The target is the uncharacterized methyltransferase MT3445 from Mycobacterium tuberculosis.

Target sequence: MTCSRRDMSLSFGSAVGAYERGRPSYPPEAIDWLLPAAARRVLDLGAGTGKLTTRLVERGLDVVAVDPIPEMLDVLRAALPQTVALLGTAEEIPLDDNSVDAVLVAQAWHWVDPARAIPEVARVLRPGGRLGLVWNTRDERLGWVRELGEIIGRDGDPVRDRVTLPEPFTTVQRHQVEWTNYLTPQALIDLVASRSYCITSPAQVRTKTLDRVRQLLATHPALANSNGLALPYVTVCVRATLA

Starting minibinder sequence: SVDALVEQQARRSELTPEQEARLRALMHRLTDQVARELGPEKAQSFARFFMRELFKDYGPDIDQGLAMYE

A model of the two together, with the target as the first chain:
Amino acid sequence: MTCSRRDMSLSFGSAVGAYERGRPSYPPEAIDWLLPAAARRVLDLGAGTGKLTTRLVERGLDVVAVDPIPEMLDVLRAALPQTVALLGTAEEIPLDDNSVDAVLVAQAWHWVDPARAIPEVARVLRPGGRLGLVWNTRDERLGWVRELGEIIGRDGDPVRDRVTLPEPFTTVQRHQVEWTNYLTPQALIDLVASRSYCITSPAQVRTKTLDRVRQLLATHPALANSNGLALPYVTVCVRATLA
Amino acid sequence: SVDALVEQQARRSELTPEQEARLRALMHRLTDQVARELGPEKAQSFARFFMRELFKDYGPDIDQGLAMYE
């Protein structure tokens, strides 16, 4: 059951690569809603491999990416070599006071300490700046998507549903964007393989889970006649303004 | 540290003492394995990545998530 040094190194590197290939992007409408109208400089906090960072850079914004995981930043830097990418945490942000117009957090608010992160986010924001939180959630109203969740775990983050943003943040607002992520069967397999249980699991357990997904894709009536997948998402957004 | 990560997540997710103990045991086992094979820096990176993804994927049913690795 214990992996060798070579097997473990390959497994972790493969998981980060599959993480990049399988993760959904963010719809333009959600990003537009999160950003202040006149935003110029934006912090992507918990940027990971840079899925949100890419969307922000494409808008011509001055983007700083921060993540505590060096291997994620390595992928981000390869994809976005001109973007500033810094090692850091939400609890100790490596930026000066009053240096950004917005701080966006994608898929990561559930594991920061808000008692420490809120003061740091407030510190780096310019007056009137905005904190935006965003999550992609698979839309399980569609049967095969629900069955997928039964195999790989359902989307859900108790923090997301109960997010409060205390002073100095005000005007807390919520928004949802429904959209469809079109991906290949292999891209969905890559998404599942990027899940944490596949990184260091015994090969038998990982193979069983992936085989269950392959069986679903091959046999579900909604999917039987297509080489592409239409995976519906709901992107959940929360924003607040620094008072 | 692994223990600090576990304590923070247990508070955020309101884990029972039994769930916290299971999470702590799992995190130490997996990160010790990664540390032996890949070194302490990789183990620290892994611990942060694993915790973030586990609760993203299994937050509503953490017992299912823990069982996948036990």
């Amino acid at each position: 059951m214990t992996c060798s040094r070579r097997d473990m190194s390959l497994s972790f590197g493969s998981a980060v690569g599959a993480y990049e290939r399988g993760r959904p992007s963010y719809p333009p409408e959600a990003i537009d809603w999160l950003l202040p109208a006149a935003a110029r400089r934006v912090l992507d906090l918990g940027a990971g491999t840079g899925k949100l960072t890419t969307r922000l850079v494409e808008r011509g914004l001055d983007v700083v990416a921060v993540d505590p995981i060096p291997e994620m930043l390595d992928v981000l830097r390869a994809a976005l070599p001109q973007t500033v990418a810094l090692l850091g945490t939400a609890e100790e942000i490596p930026l000066d006071d009053n240096s950004v117009d917005a701080v966006l957090v994608a898929q990561a608010w559930h594991w920061v300490d808000p008692a420490r992160a809120i003061p740091e986010v407030a510190r780096v924001l310019r007056p009137g700046g905005r904190l935006g939180l965003v999550w992609n959630t698979r839309d399980e109203r569609l049967g095969w998507v629900r069955e997928l969740g039964e195999i790989i775990g359902r989307d859900g983050d108790p923090v997301r549903d109960r997010v409060t943003l205390p002073e100095p943040f005000t005007t807390v607002q919520r928004h949802q964007v429904e959209w469809t992520n079109y991906l290949t069967p292999q891209a969905l397999i890559d998404l599942v393989a990027s899940r944490s249980y596949c990184i260091t699991s015994p090969a038998q357990v990982r193979t069983k889970t992936l085989d269950r997904v392959r069986q679903l894709l091959a046999t579900h009536p909604a999917l039987a006649n297509s080489n592409g997948l239409a995976l519906p998402y709901v992107t959940v957004c929360v924003r607040a303004t620094l008072a | 540290s692994v223990d600090a990560l576990v304590e923070q997540q247990a508070r955020r997710s309101e884990l029972t003492p039994e769930q916290e103990a299971r999470l702590r045991a799992l995190m130490h086992r997996l990160t010790d394995q990664v540390a032996r094979e890949l070194g302490p820096e990789k183990a620290q990176s892994f611990a942060r990545f694993f915790m973030r993804e586990l609760f993203k994927d299994y937050g509503p049913d953490i017992d299912q998530g823990l069982a996948m690795y036990e």

All structures and binding effects are computational predictions, not experimental measurements.

## Mutant 1: L38F/K42I/R48L/Y69F

In the starting binder, L38 rests against target M8, K42 forms a salt bridge with target E71, R48 contacts target P68 and I69, and Y69 hydrogen-bonds to the backbone of target Y197. With all four replaced, predicted binding comes out probably weaker, and the starting design remains the incumbent, the best so far.

F38 spreads across target R5, M8 and S9, L48 meets target I69 and W111, and F69 moves to target I199 and S201. Losing the salt bridge and hydrogen bond may outweigh this packing, although no replacement is isolated.

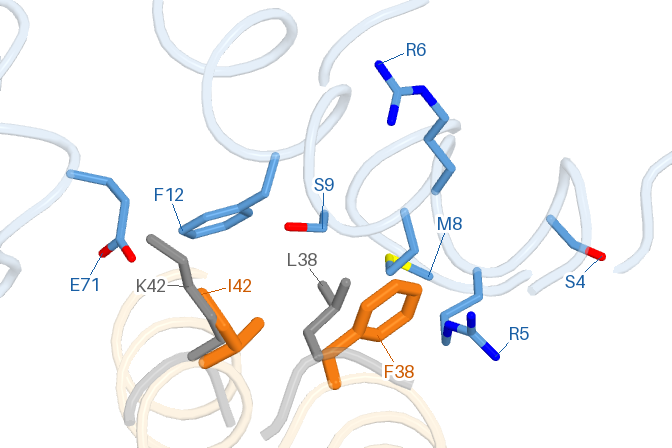
L38F and K42I are shown with old side chains in gray, new ones in orange, and target residues including R5, M8, S9 and E71 in blue. In every panel, a dashed line is a polar contact in that particular model; some don't hold up in repeat predictions, and the text doesn't count them.

## Mutant 2: L38F/R52T/K56W/Y58W

Binder L38 contacts target M8, R52 pairs with target D67, K56 lies against target Q107 near the like-charged R23, and Y58 hydrogen-bonds to the backbone of target I152. In the calculations, the combination appears neutral and is not retained.

The binder shifts, with F38 against target L10 and S11 and W56 against a patch including target H110, W135 and D157. This packing may offset the salt bridge lost at T52 and the hydrogen bond lost at W58.

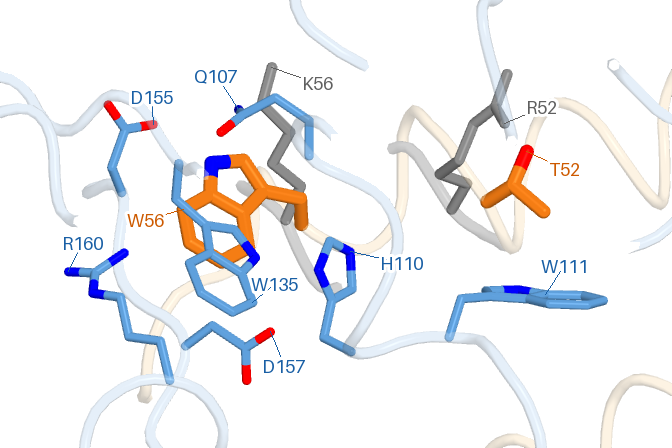
K56W and R52T are shown with target residues including H110, W111, W135 and D157.

## Mutant 3: D57E

Binder D57, in helix 3, forms a salt bridge with target R195. Lengthening it to glutamate is predicted to strengthen the interaction, and this mutant becomes the incumbent.

E57 pairs with target R23 and hydrogen-bonds to target S196 while still contacting target R195. The extra methylene plausibly brings these new polar partners within reach.

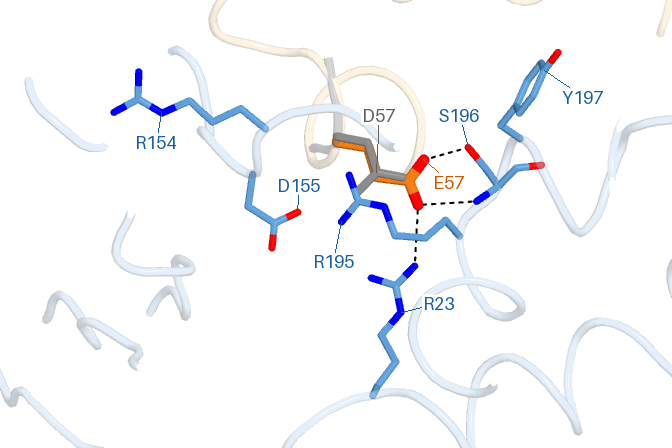
D57E is shown with target residues including R23, R195 and S196.

## Mutant 4: R48L/K56L/E57D

Along binder helix 3, R48 contacts target P68, I69 and W111, K56 hydrogen-bonds to target Y19 close to target R23, and E57 engages target R23 and S196. The replacements likely make a tighter binder, as modelled, and all are carried forward, including the return to D57.

L48 lies against target P68 and I69, L56 contacts target Q107 and H110, and D57 bridges target R23 and R195. Leucine may suit the nonpolar patch facing position 48 and relieve charge repulsion at 56, but the contributions cannot be separated.

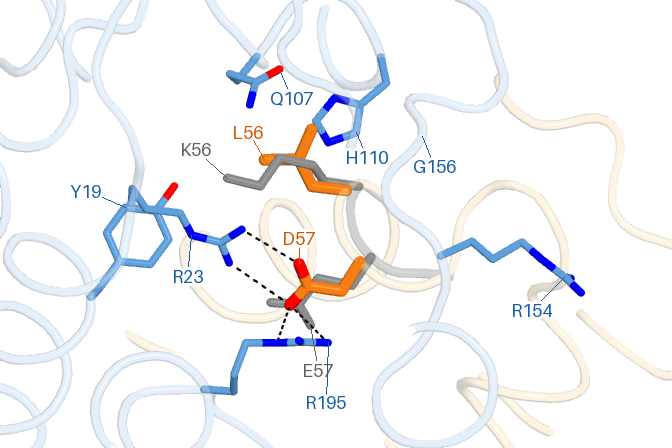
E57D and K56L are shown with target residues including R23, Q107, H110 and R195.

## Mutant 5: S13T/P17A/Q33A/M68E

Binder S13 in helix 1 grazes target P158, P17 and Q33 in helix 2 make no persistent target contact, and M68 in helix 4 rests on target Y197. Predicted binding places this mutant above the incumbent, which it succeeds.

T13 settles against target P158, perhaps through its added methyl group, and E68 hydrogen-bonds to target T209. A17 stays off the interface, and A33 only brushes target M8. The gain cannot be assigned to any one replacement.

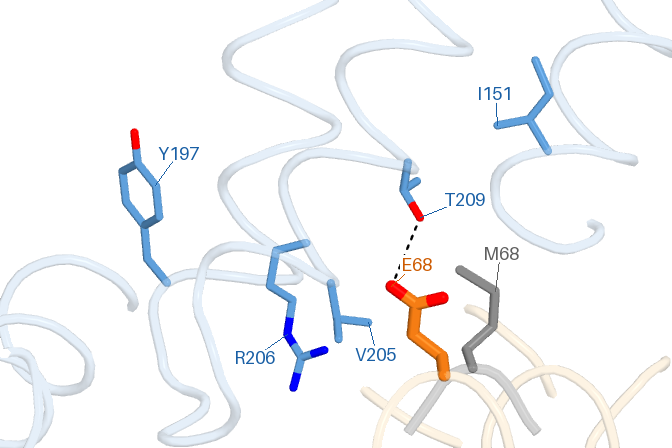
M68E is shown with target residues including Y197, V205 and T209.

## Mutant 6: P60G

Binder P60, in the loop after helix 3, lies against target R154 and G156. With P60G, computed binding comes out about equal to that of the incumbent, so proline stays.

G60 engages the same residues through backbone hydrogen bonds, which may compensate for the missing ring.

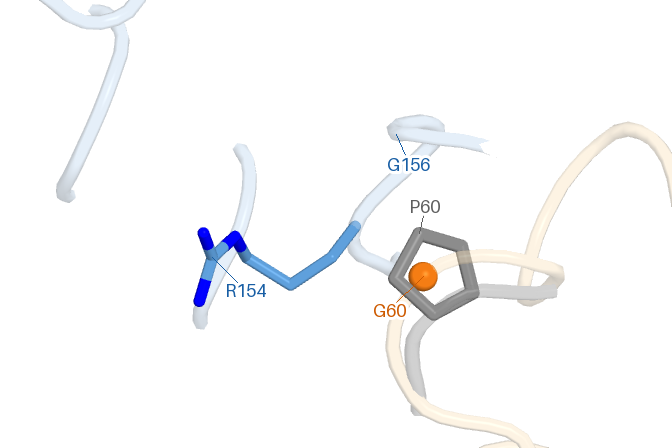
P60G is shown with target R154 and G156.

## Mutant 7: E68L

Binder E68 hydrogen-bonds to target T209. In the model, E68L appears to be neutral, and the incumbent stands.

L68 contacts target Y197, as the original methionine did. Nonpolar packing and a hydrogen bond seem to serve comparably here.

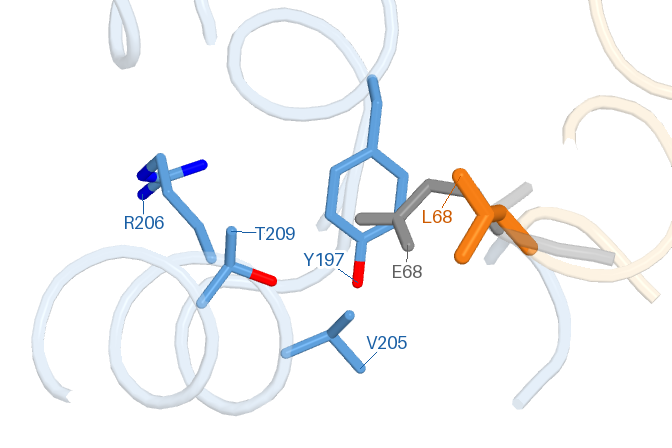
E68L is shown with target Y197, V205, R206 and T209.

## Mutant 8: F46I

Binder F46, in helix 3, sits against target F12 and I199. The predicted effect of F46I is a weaker interaction, and phenylalanine is kept.

I46 still meets target F12 but loses target I199, which binder L30 and V34 now contact. The smaller, branched side chain probably cannot span this hydrophobic surface as the ring does.

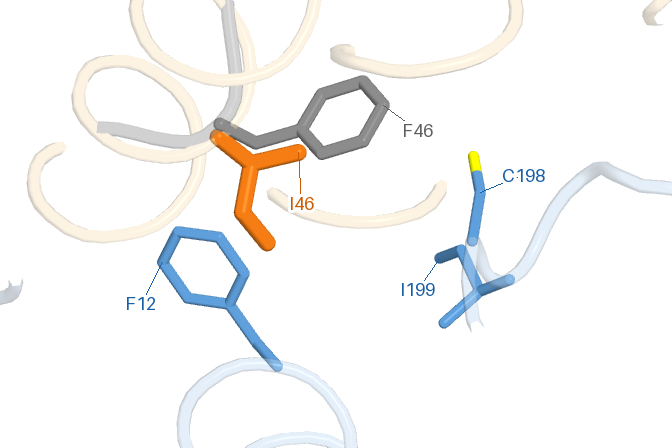
F46I is shown with target F12, C198 and I199.

## Mutant 9: R11Y/F46L/R52L/Y69H

Binder R11 skims target D113, F46 contacts target F12 and I199, R52 pairs with target D67 and hydrogen-bonds to target H110, and Y69 hydrogen-bonds to the backbone of target R195. The replacements are expected to make a far looser binder and are discarded.

Y11 has no lasting target contact, L46 keeps only target F12, L52 keeps only target W111, and H69 turns to target Y197 and S201. Leaving target D67 unpaired is a plausible cost, but mutant 2 lost that salt bridge without a net penalty, so several losses may combine here.

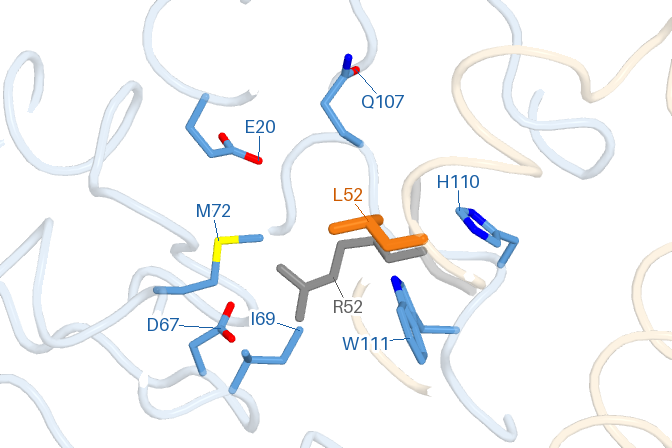
R52L is shown with target residues including D67, H110 and W111.

## Mutant 10: D57E/P60G/Y69L

Binder D57 bridges target R23 and R195, P60 contacts target R154 and G156, and Y69 engages target R195 and I199. The calculation places this mutant below the incumbent, which is unchanged.

E57 trades the salt bridge to target R195 for hydrogen bonds to that residue and target S196, G60 makes backbone hydrogen bonds, and L69 rests on target Y197. Since P60G alone was neutral and D57E helped earlier, the lost tyrosine hydrogen bond is a reasonable suspect, though E57 may behave differently beside binder L56.

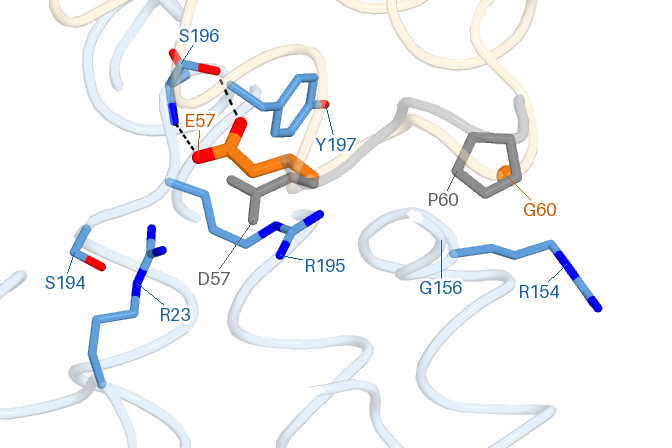
D57E and P60G are shown with target residues including R23, R154, G156, R195 and S196.

## Mutant 11: Q8L

Binder Q8, in helix 1, hydrogen-bonds to the backbone of target W111. With Q8L, predicted binding comes out stronger, and the mutant becomes the incumbent.

L8 lies against target D113, while binder L48 and E53 gain hydrogen bonds to target W111 and Y19, respectively. Leucine is not an obvious partner for aspartate, so the benefit may come from better seating of helix 3.

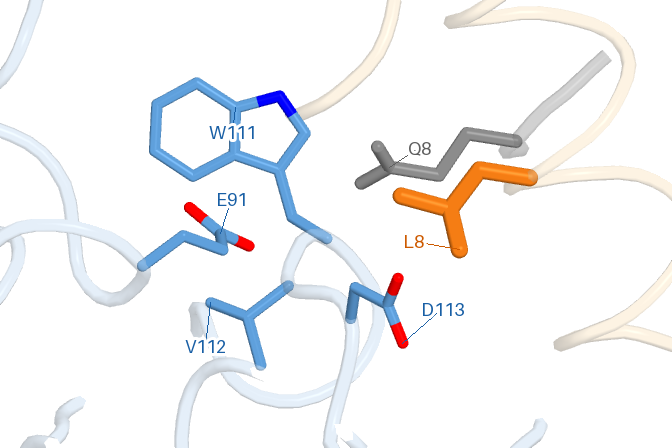
Q8L is shown with target E91, W111, V112 and D113.

## Mutant 12: L38F/K42A/P60S/Y69F

Binder L38 contacts target R5, M8 and S9, K42 pairs with target E71, P60 meets target R154 and G156, and Y69 hydrogen-bonds to the backbone of target R195. As modelled, the mutant is likely neither tighter nor looser than the incumbent, and it is not adopted.

F38 contacts target M8 and I199, A42 loses the salt bridge, and S60 and F69 make only marginal contact. New packing by binder A33, E37 and F46 around target Y197 to T200 may balance these losses.

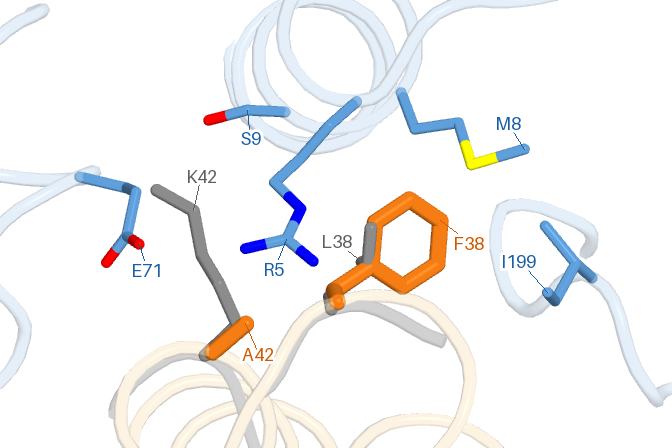
L38F and K42A are shown with target R5, M8, S9, E71 and I199.

## Mutant 13: L48E

Binder L48 nestles against target P68, I69 and W111, with a backbone hydrogen bond to the last. Computed binding puts L48E below the incumbent, so leucine remains.

E48 retains only target I69. A carboxylate is costly to remove from water, and this largely nonpolar patch probably offers little in return.

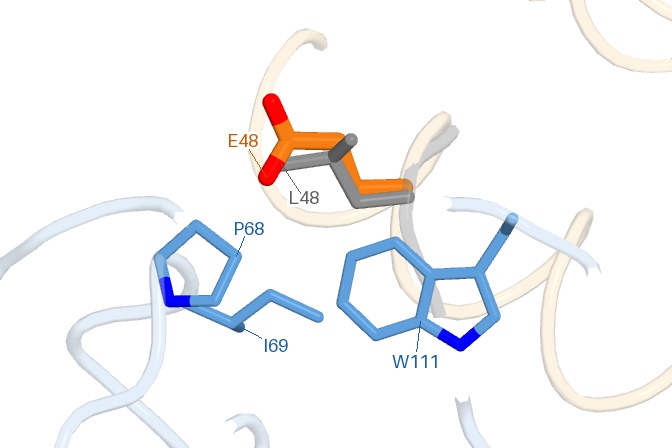
L48E is shown with target P68, I69 and W111.

## Mutant 14: L8R/Y58S/P60K

Binder L8 contacts target D113, Y58 covers target I152 and G153 and hydrogen-bonds to target R195, and P60 meets target R154 and G156. With these replacements, modelled binding comes out weaker, and none is kept.

R8 and K60 form salt bridges with target E91 and D161, respectively, but K60 also approaches the positive target R160, and S58 scarcely reaches the target. The loss of aromatic packing, the repulsion or the removal of binder L8 may outweigh the new ion pairs.

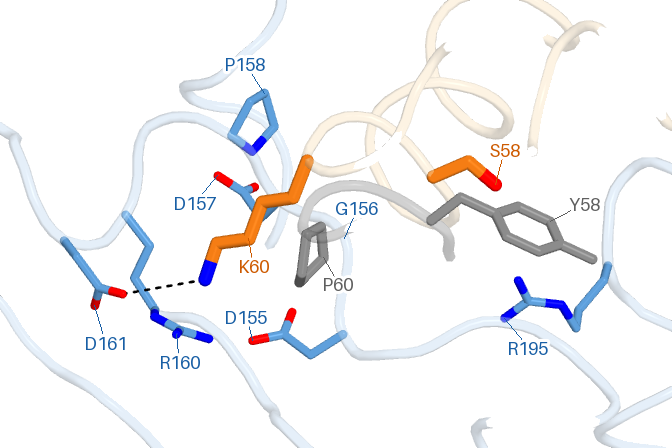
P60K and Y58S are shown with target residues including G156, R160, D161 and R195.

## Mutant 15: L48H

Binder L48 occupies the patch formed by target P68, I69 and W111. In the predictions, L48H appears to compromise binding, and the incumbent holds.

H48 preserves the contacts with target I69 and W111, including the backbone hydrogen bond, but loses target P68. Together with L48E, this suggests that polar side chains fit the patch less well than leucine.

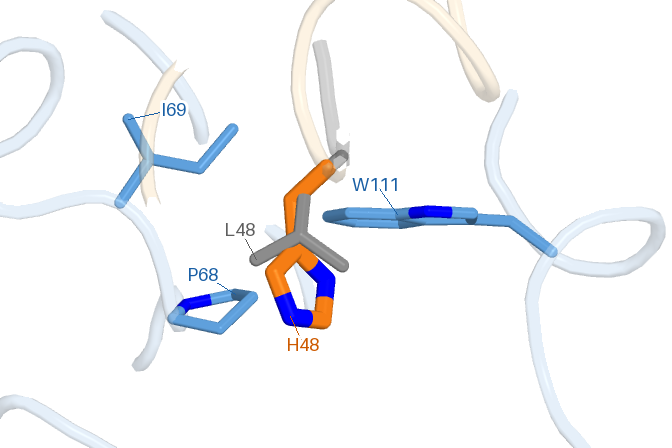
L48H is shown with target P68, I69 and W111.

## Mutant 16: L8N

Binder L8 rests against target D113. Replacing it with asparagine is predicted to weaken the interaction, so leucine is retained.

N8 only brushes target W111, V112 and D113, and binder L38 loses contact with target R5 and M8. The short amide apparently supplies neither leucine's packing nor glutamine's hydrogen bond.

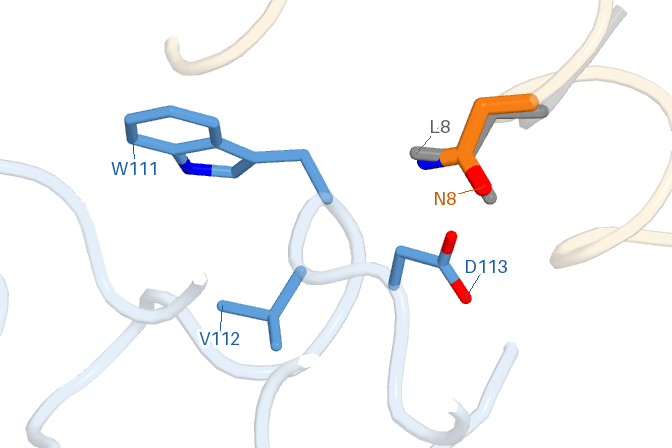
L8N is shown with target W111, V112 and D113.

## Mutant 17: M51V

Binder M51, in helix 3, makes glancing contact with target W111. M51V is expected to leave the binder neither tighter nor looser and is not carried forward.

V51 is similarly peripheral to target H110 and W111, suggesting that neither side chain contributes much.

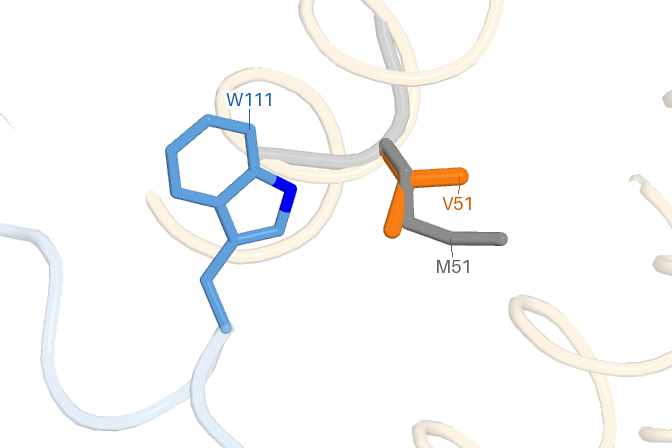
M51V is shown with target W111.

## Final design and target preferences

The best design is mutant 11, which differs from the start by Q8L/S13T/P17A/Q33A/R48L/K56L/M68E. Its predicted binding is far better than that of the starting design, and its interface is modelled with confidence.

Final sequence: SVDALVELQARRTELTAEQEARLRALMHRLTDAVARELGPEKAQSFALFFMRELFLDYGPDIDQGLAEYE

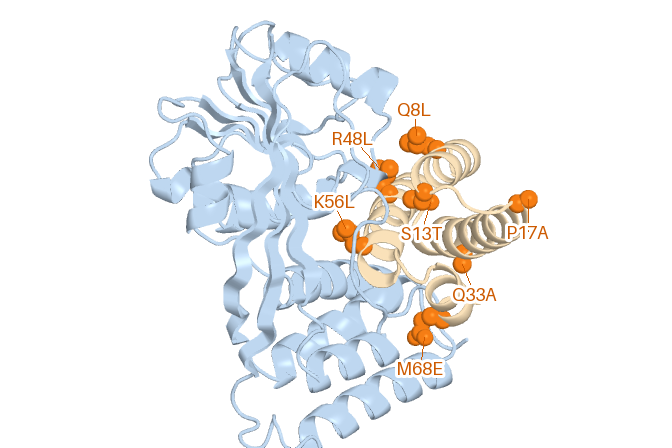
The final complex is shown with the target in pale blue, the binder in pale orange and the side chains that differ from the start as orange spheres.

The predictions favor an interface built on binder helix 3. Single replacements support leucine at 48 against target P68, I69 and W111, phenylalanine at 46 beside target I199, and, on helix 1, leucine at 8. Binder F49, against target Y19 and M72, and R12, bonded to the backbone of target W109 and V112, also form part of the interface but are untested.

Complementary charges accompany this packing: binder K42 faces target E71, R52 faces target D67, E53 faces target R23, and an acid at 57 lies by target R23 and R195. Combined replacements suggest, less firmly, an uncharged residue at 56 and tyrosines at 58 and 69, which both pack and hydrogen-bond. Binder positions 51, 60 and 68 tolerate valine, glycine and leucine, respectively.

The predictions argue against polar or charged residues at 48, a smaller aliphatic residue at 46, a short amide at 8, and giving up established packing in exchange for extra salt bridges.